# Reshaping a Two-Helix Minibinder Against a Phycobilisome Protein

The target was a phycobilisome protein from Oscillatoriales, possibly a single domain of it. Phycobilisomes are the light-harvesting antennae of cyanobacteria. The binder was a 73-residue minibinder.

Target sequence: MQAINSKLQELINENEGQYLSPGDLQGMKRYLQTFAERVKTYEMLREKGDLLVRHALKKFMSLHPDIMQKHGQRCYYDMTQVMRYSALAILKDDPRFFNDSLVLWQCNILTAYQRQNSCGVAYRCLKETTQAHLPSSANQYLDPYINRMIEALDIPPKLMANVQKAAIAT

Starting binder sequence: MTKEEIIELALELFIEAWEEFSPDEDLSKYEIIRKIIPRVAPKVKPYVDDEDEDYDVVYDALMRFRRILRRAR

Predicted structure:
């Protein structure tokens, strides 16, 4: 049986044939205690995600009309993927899933095409939009993932490699 | 070539580049992905009209490669 959370799966695998320690069990209890809020947040993002992306891109277009005119369809697709992977990562409480499934790939392709700076502005627009339009109860779960994307685009390549290597290795 | 055919070419190039770098145990997955994109992108450029199409094709191929790599685990 596969656990939804990769950290929970590791705990089960590491304790094969043994009872979980009180500390490991406490981690599972914390996940379960927040699960209902995470599901509610996921449902809100599924319902409102497209509107939030479109509003964020309107803000971004006011700053970079040339980029939106030439690359708007790709910007919309990319930001939509960030929202969808964020929603799933919130539901799973699994930041490694977010890094492995999205940040690792999108960050490297954006850097290779020298788009990391303009995309950093776009994700700051997304953060402003979600903070303005979602309740704080949802933003407490969403902000870490949007911030992770912004930070990944700002971090020098050498430091980013070390962070991603540590996340993937576990 | 059609856009789909160019994406398939880029995907084959990603697979080939990955197989070149993946035996090196000193390279993290992040470092390999950072290396294969600059290896593949110039080989796609002759088949596309501008930087926007170039980016779209390479991006779409990279996402297909990610799915292949994830499912092989």
């Amino acid at each position: 049986m596969q656990a939804i959370n990769s950290k929970l799966q590791e705990l089960i695998n590491e304790n094969e044939g043994q009872y979980l320690s009180p500390g490991d069990l406490q981690g599972m209890k914390r996940y379960l205690q927040t699960f209902a809020e995470r599901v509610k947040t996921y449902e809100m993002l599924r319902e409102k995600g497209d509107l939030l992306v479109r509003h964020a891109l309107k803000k971004f277009m006011s700053l970079h009309p040339d980029i939106m005119q030439k690359h708007g369809q790709r910007c919309y697709y990319d930001m939509t993927q960030v929202m969808r992977y964020s929603a799933l990562a919130i539901l799973k409480d699994d930041p490694r899933f977010f890094n492995d499934s999205l940040v690792l790939w999108q960050c490297n392709i954006l850097t290779a095409y020298q788009r990391q700076n303009s995309c950093g502005v776009a994700y700051r627009c997304l953060k402003e939009t979600t903070q303005a339009h979602l309740p704080s109860s949802a933003n407490q779960y969403l902000d870490p993932y949007i911030n992770r994307m912004i930070e990944a685009l700002d971090i020098p390549p050498k430091l980013m490699a070390n962070v991603q290597k540590a996340a993937i290795a576990t | 070539m059609t856009k789909e055919e160019i994406i398939e070419l880029a995907l084959e190039l990603f697979i080939e580049a990955w197989e070149e770098f993946s035996p090196d145990e000193d390279l993290s997955k992040y470092e390999i992905i950072r290396k294969i994109i600059p290896r593949v992108a110039p080989k796609v450029k002759p088949y596309v009209d501008d930087e926007d199409e170039d980016y779209d094709v390479v991006y779409d191929a990279l996402m297909r490669f990610r799915r292949i790599l994830r499912r092989a685990r």

## The site

The target offered a helical surface with two characters. One part was greasy and aromatic: Leu104, Trp105, Ile109 and Leu110, with Tyr77 and Tyr113 close by. The other was polar or charged: Arg74, Asp78, Asn108, Arg115 and the backbone of Ser101.

The binder met it with two helices. On helix 2, Tyr30, Ile33 and Ile37 lay along Leu104, Asn108 and Ile109. On helix 3, Asp54 hydrogen-bonded to Tyr113, Tyr55 and Tyr59 to Asp78, and Asp56 formed a salt bridge with Arg74. Further along, Leu62, Met63, Phe65 and Leu69 covered Trp105, while Arg66 reached Tyr85 and Ser101.

Structures and binding outcomes alike came from computer models, not from experiments, so each effect below is a prediction. Every round started from the best design so far.

## Ile37, Ile33 and the helix 3 residues opposite

The first round combined p.Ile37Leu, p.Ala41Leu and p.Asp56Arg. Compared with the starting design, the triple mutant was predicted to bind far more loosely, and it was dropped. Ile37 had rested against the target's Asn108 and Ile109, Ala41 had only grazed Tyr113, and Asp56 had paired with Arg74. The model could not place the variant reliably. Arg56 would have put a positive charge near the positive Arg74, a likely problem, though the three mutations cannot be separated.

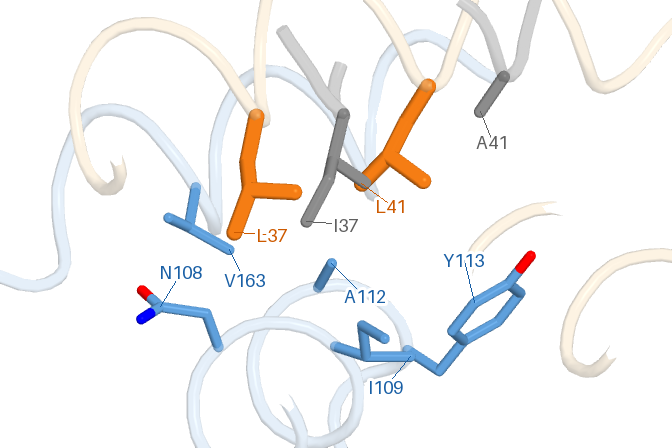
Binder mutations p.Ile37Leu and p.Ala41Leu near target residues Asn108, Ile109, Ala112, Tyr113 and Val163, with the old side chains in gray, the new in orange and the target in blue. In every panel, a dashed line is a polar contact in that particular model; only those that persist from model to model count as bonds in the text.

The second round put p.Ile33Gln and p.Tyr55Trp into the binder, and predicted affinity fell sharply; the starting design stayed in place. Ile33 had sat against Leu104, Trp105 and Asn108. Tyr55 had touched Arg74, Ile109, Leu110, Tyr113 and Arg115 while hydrogen-bonding to Asp78. Again no trustworthy placement emerged. Gln33 was probably too polar for its greasy surroundings, but the share owed to Trp55 is unknown.

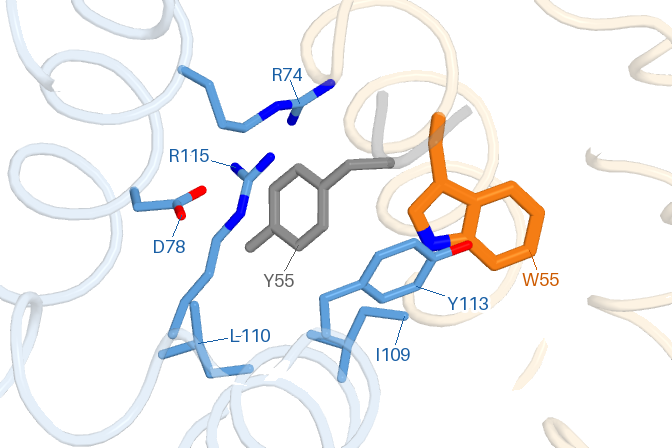
Binder mutation p.Tyr55Trp, laid onto the earlier design's pose, near target residues Arg74, Asp78, Ile109, Leu110, Tyr113 and Arg115.

## The Trp105 end and the Asn108 side

The next round paired p.Leu62Ala with p.Arg66Lys, both on helix 3. Note on the pair: predicted binding stayed about where it was, and neither mutation was kept. Ala62 still touched Trp105 but lost Ile109. Lys66 kept the hydrogen bonds to Tyr85 and to the backbone of Ser101, as well as its contact with Trp105. The retained positive charge at position 66 may have helped preserve that anchor. Elsewhere, Tyr30 gained a hydrogen bond to Asp100 and gave up Asn108 and Met160.

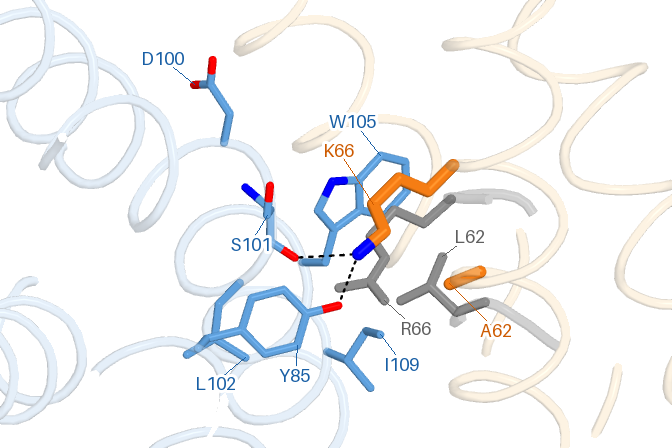
Binder mutations p.Arg66Lys and p.Leu62Ala near target residues Tyr85, Asp100, Ser101, Leu102, Trp105 and Ile109.

Then came p.Ile33Tyr with p.Arg34His, neighbors on helix 2. As for this pair, the binder ended up with worse predicted binding, so it was set aside. Tyr33 kept all three of Ile33's partners. Arg34 had touched Pro157; His34 instead hydrogen-bonded to Asn108 and met Leu159 and Val163. Those local contacts do not explain the drop. Part of it may lie on helix 3, where Asp56 lost its backbone hydrogen bond to Arg74.

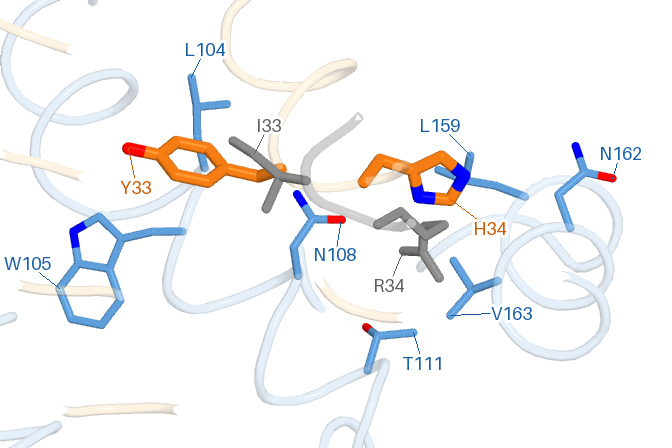
Binder mutations p.Arg34His and p.Ile33Tyr near target residues Leu104, Trp105, Asn108, Thr111, Leu159, Asn162 and Val163.

## The Tyr113 contact

The following round tested p.Asp54Glu alone. The variant, scored against the target, showed a predicted gain in affinity and became the best design so far. Both Asp54 and Glu54 hydrogen-bonded to Tyr113 and lay against it. Glutamate keeps the negative charge on a slightly longer side chain, which may have suited this contact better. Small changes came along: Glu51 now touched Tyr113 and the backbone of Tyr30 hydrogen-bonded to Asn108, while Ile33 lost Leu104 and Tyr55 lost Ile109.

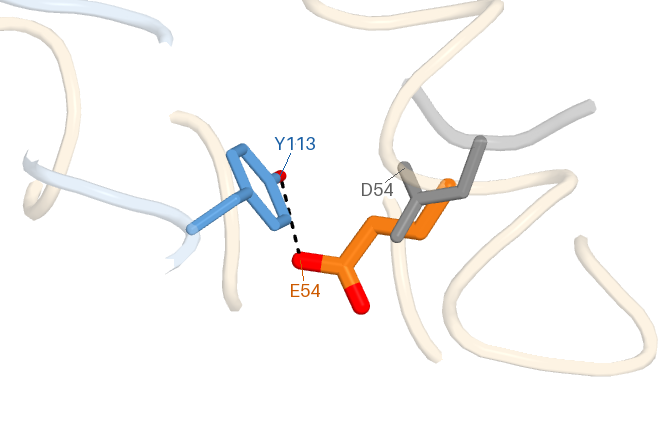
Binder mutation p.Asp54Glu beside target residue Tyr113.

## The start of helix 2 and position 59

With Glu54 in place, p.Lys29Glu and p.Ala41Gly went in together. With these on board, the binder's engagement with the target was predicted to be preserved, at about the same level, and the pair was not carried forward. Lys29 had leaned on Leu104, whereas Glu29 made only faint contact with Trp105. Position 41 skimmed Tyr113 as either alanine or glycine. Both sites contributed little contact to begin with, so there was probably little to lose.

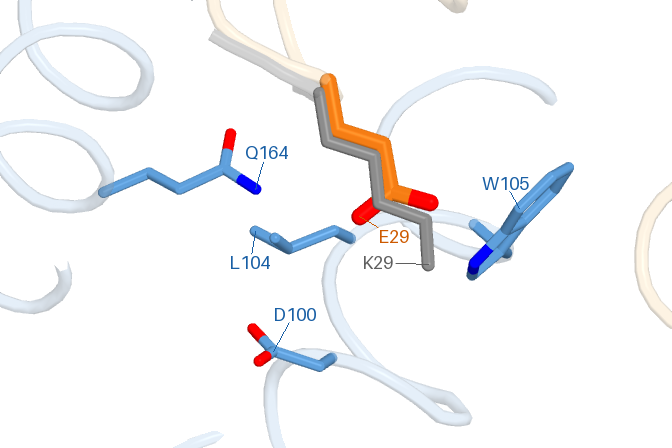
Binder mutation p.Lys29Glu near target residues Asp100, Leu104, Trp105 and Gln164.

A triple followed: p.Tyr30Arg, p.Val44Ile and p.Tyr59Trp. Against the best design so far, it was predicted to bind more tightly, and all three mutations were kept. Arg30 held Leu104 and the backbone hydrogen bond to Asn108, but gave up Pro157, Met160, Ala161 and Gln164. Position 44 had no lasting contact before or after. Tyr59 had sat by Arg74, Asp78 and Ile109; Trp59 kept Ile109, met Tyr77, Trp105 and Gln106, and hydrogen-bonded to Tyr77. The larger aromatic surface is a plausible source of the gain, though this round alone could not single it out.

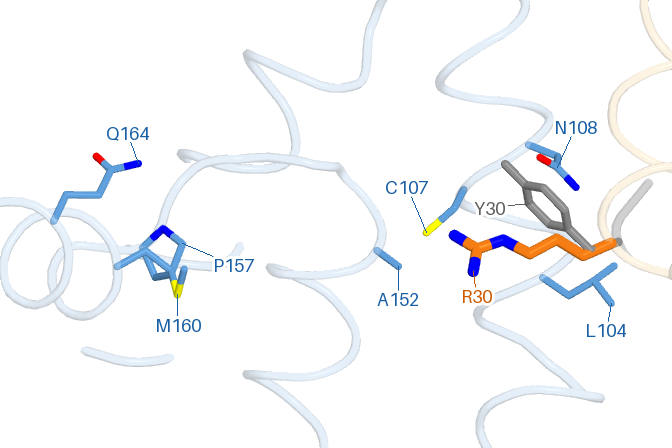
Binder mutation p.Tyr30Arg near target residues Leu104, Cys107, Asn108, Ala152, Pro157, Met160 and Gln164.

The next triple was p.Lys29Arg, p.Arg34Lys and p.Arg73Ile. When these went into the binder, predicted affinity fell a long way, and the previous design stood. Arg29 lost Lys29's contact with Leu104. Arg34 had hydrogen-bonded to Asn108, but Lys34 merely brushed it. Position 73, the binder's last residue, had no stable partner either way. The backbone hydrogen bond from Arg30 to Asn108 also vanished. Weaker hold on Asn108 probably contributed, since charge was unchanged at positions 29 and 34.

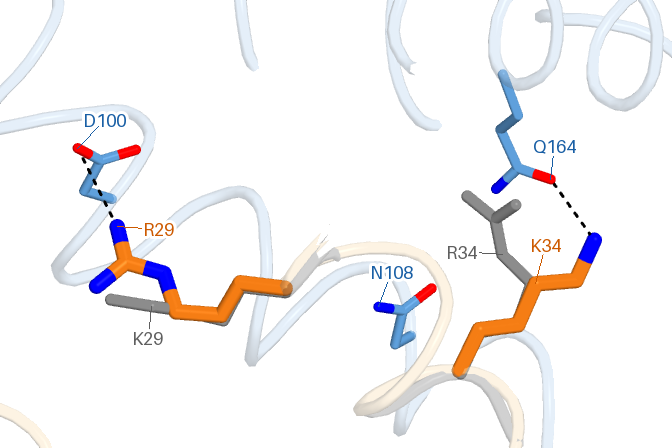
Binder mutations p.Arg34Lys and p.Lys29Arg near target residues Asp100, Asn108 and Gln164, with the old binder laid onto the new pose.

One round then returned position 59 to its original residue: p.Trp59Tyr. Note on this single mutation: predicted binding went down, so Trp59 stayed. Tyr59 went back to Arg74, Asp78 and Ile109, with its hydrogen bond to Asp78, and gave up Tyr77, Trp105 and Gln106. The likely reason is the smaller aromatic surface. Because nothing else was changed, this comparison supports tryptophan itself at position 59.

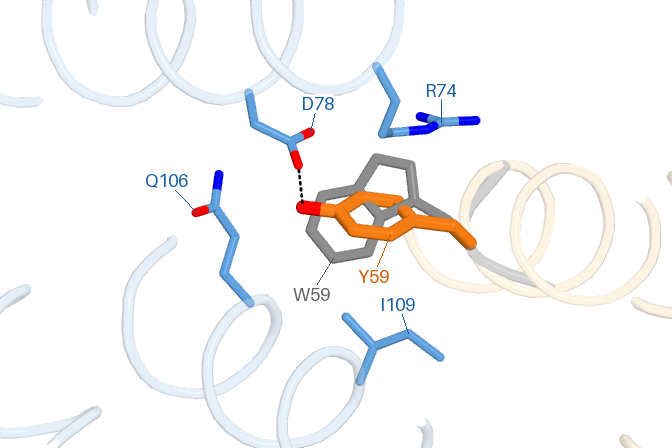
Binder mutation p.Trp59Tyr near target residues Arg74, Asp78, Gln106 and Ile109, with the old binder laid onto the new pose.

## The middle of helix 2

Position 37 was next changed by itself, with p.Ile37Tyr. As for this mutant, the binder ended up with far worse predicted binding, and Ile37 was retained. It had been nestled against Asn108, Ile109 and Ala112, and with tyrosine the model found no dependable placement. Tyrosine is much bulkier than isoleucine, and this spot probably lacked room for it.

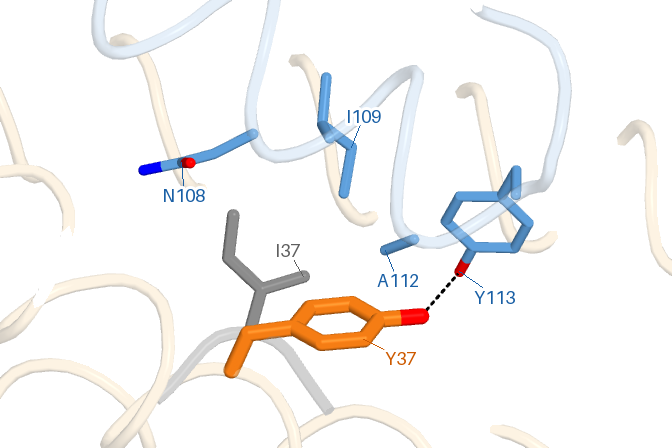
Binder mutation p.Ile37Tyr near target residues Asn108, Ile109, Ala112 and Tyr113.

## Leu104 on one side, Arg74 on the other

The next pair was p.Arg30Tyr, restoring the original residue, and p.Asp56Phe. Scored against the target, the variant showed a predicted gain in affinity; both mutations were carried forward. Tyr30 touched Leu104 and Asn108 and kept its backbone hydrogen bond to Asn108. Phe56 gave up Asp56's salt bridge with Arg74 but lay against both Arg74 and Tyr77. Meanwhile, Glu51 formed a salt bridge with Arg74. An aromatic ring suits a neighbor like Tyr77, which may explain part of the gain, but the pair was never split.

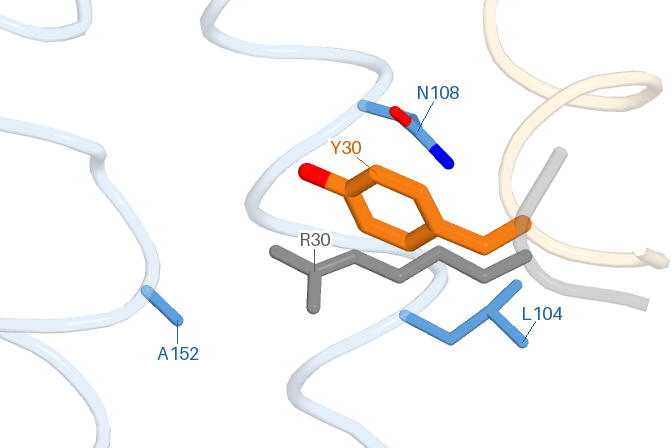
Binder mutation p.Arg30Tyr near target residues Leu104, Asn108 and Ala152.

## Charged and polar anchors of helix 3

Three contact residues changed together in p.Ile33Leu, p.Asp52Arg and p.Arg66His. With all three, engagement with the target was predicted to be severely impaired, and none was kept. Asp52 had hydrogen-bonded to His71 and formed a salt bridge with Arg74. Ile33 had covered Leu104, Trp105 and Asn108, and Arg66 had held Tyr85 and the backbone of Ser101. The variant had no reliable modeled placement. Swapping a negative charge for a positive one beside Arg74 was probably costly, though blame cannot be divided.

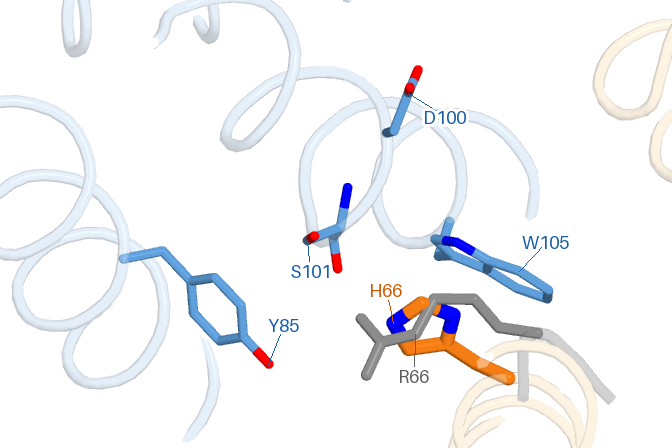
Binder mutation p.Arg66His near target residues Tyr85, Asp100, Ser101 and Trp105.

Position 55 was then tested alone with p.Tyr55Gln. Compared with the best design so far, this mutant was predicted to bind far more loosely, and Tyr55 remained. Gln55 still touched Arg74, Ile109 and Tyr113, and gained a hydrogen bond to Arg115, but it lost Leu110 and the hydrogen bond to Asp78. The salt bridges from Glu51 and Asp52 to Arg74 disappeared too. Losing the aromatic ring in this partly greasy spot likely mattered.

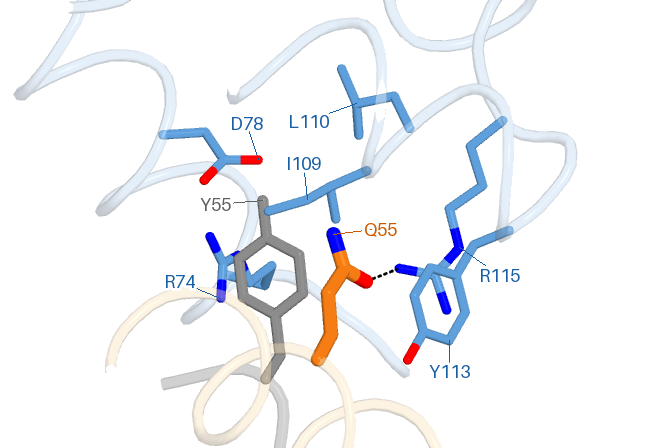
Binder mutation p.Tyr55Gln near target residues Arg74, Asp78, Ile109, Leu110, Tyr113 and Arg115.

Another round joined p.Arg34Ala to p.Trp59His. Once both were in the binder, predicted affinity fell, and neither was adopted. Ala34 lost the hydrogen bond to Asn108 and the contact with Thr111. His59 touched Arg74 and Ile109 and hydrogen-bonded to Asp78, leaving Tyr77, Trp105 and Gln106 behind. The whole pose shifted, and Glu51 and Asp52 lost their salt bridges with Arg74. Histidine's smaller ring may have been part of the cause.

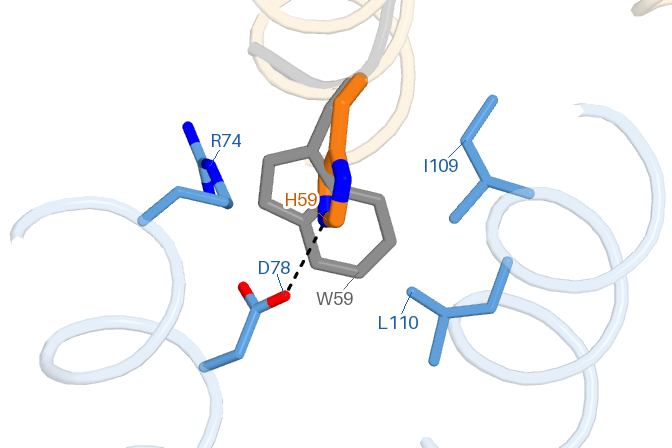
Binder mutation p.Trp59His near target residues Arg74, Asp78, Ile109 and Leu110, with the old binder laid onto the new pose.

Further along the helix came p.Leu62His with p.Arg70Leu. Note on this pair: predicted binding went down by a large margin, and it was rejected. His62 kept Leu62's contacts with Trp105 and Ile109. Leu70 lost Arg70's hydrogen bond to Ser101, which a leucine side chain cannot make. That loss may have counted, yet it hardly accounts for so large a drop. On helix 2, Lys29 and Ile33 also lost Leu104.

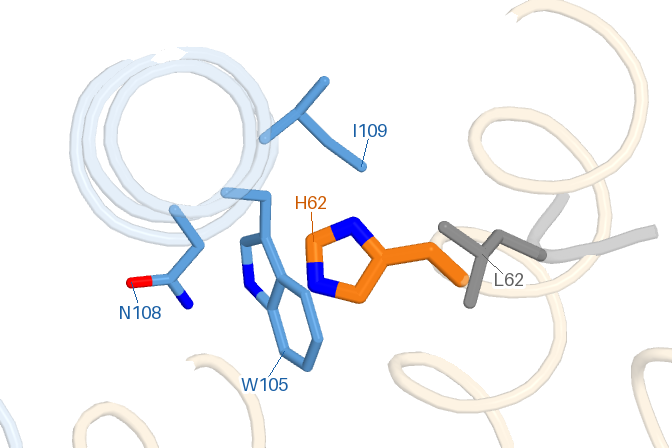
Binder mutation p.Leu62His near target residues Trp105, Asn108 and Ile109.

The next set was p.Lys29Trp, p.Glu51Thr and p.Arg73Ser. As for this triple, the binder ended up with worse predicted binding, and the existing design was kept. Trp29 held Leu104 and added Trp105, while position 73 again had no stable partner. Thr51 had only slight contact with His71 and Arg74, where Glu51 had formed a salt bridge with Arg74 and touched Tyr113. The lost negative charge is a reasonable suspect.

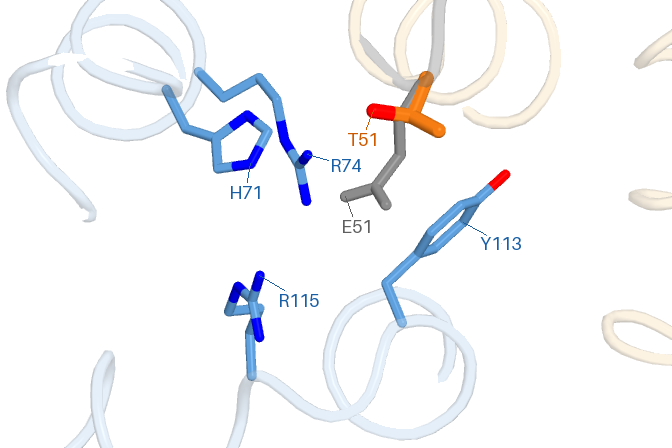
Binder mutation p.Glu51Thr near target residues His71, Arg74, Tyr113 and Arg115.

Another triple brought together p.Arg34Ile, p.Glu51Lys and p.Tyr55Thr. Against the best design so far, it was predicted to bind far more loosely, and it was discarded. Arg34 had held Asn108 and Thr111, Glu51 had paired with Arg74, and Tyr55 had bridged Asp78 and the greasy residues nearby. No dependable placement was found. Lys51 would have set like charges near each other at Arg74, one probable fault among three changes.

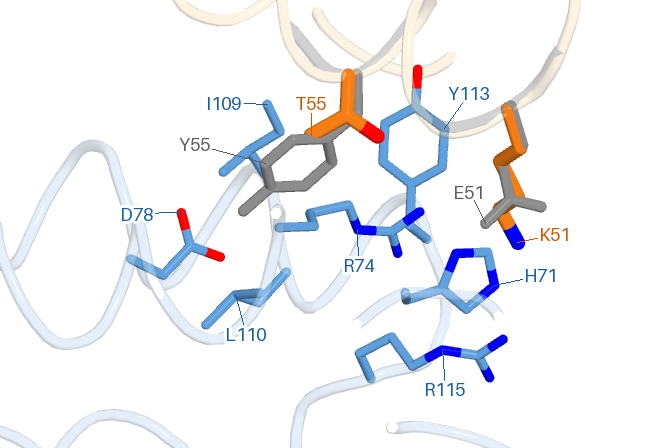
Binder mutations p.Tyr55Thr and p.Glu51Lys, laid onto the earlier design's pose, near target residues His71, Arg74, Asp78, Ile109, Leu110, Tyr113 and Arg115.

## The finished interface

The overall best was the design that gained Tyr30 and Phe56. It differed from the start by p.Val44Ile, p.Asp54Glu, p.Asp56Phe and p.Tyr59Trp, and was predicted to bind far better than the starting design.

Final binder sequence: MTKEEIIELALELFIEAWEEFSPDEDLSKYEIIRKIIPRVAPKIKPYVDDEDEEYFVVWDALMRFRRILRRAR

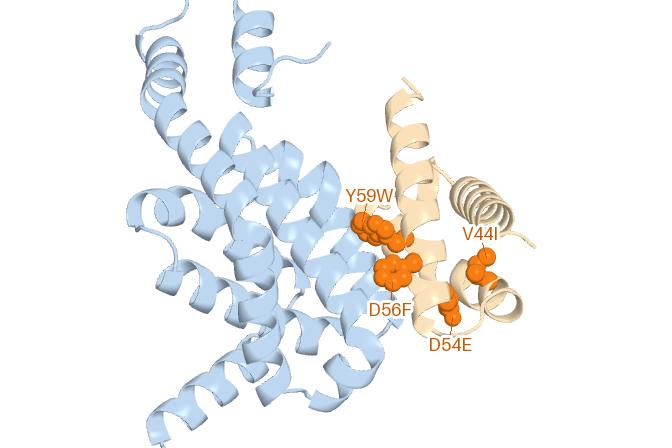
The whole final complex, with the target in pale blue, the binder in pale orange and the side chains that differ from the start as orange spheres.

## What this target wants from a binder

The predictions favored a broad aromatic residue at position 59, where tryptophan reached Tyr77, Trp105 and Gln106; the change back to tyrosine, made alone, supports this directly. They also favored tyrosine at 55, which combines a ring with a hydrogen bond to Asp78, and glutamate over aspartate at 54, facing Tyr113. Phenylalanine at 56 looked promising beside Arg74 and Tyr77, but it arrived together with Tyr30.

On helix 2, isoleucine at 37 was favored over bulky tyrosine. Isoleucine at 33 also looked best, although each alternative there was tested in company. Arg34 appeared useful for holding Asn108, with the same caution.

Around Arg74, negative charge at 51 and 52 seemed valuable, and the predictions advise against placing positive charge there. Arg66 and Arg70 served the Ser101 end; lysine at 66 was tolerated alongside alanine at 62. Position 30 remained open, since both arginine and tyrosine appeared in improved combinations. Position 44 had no lasting contact, so its effect is unresolved.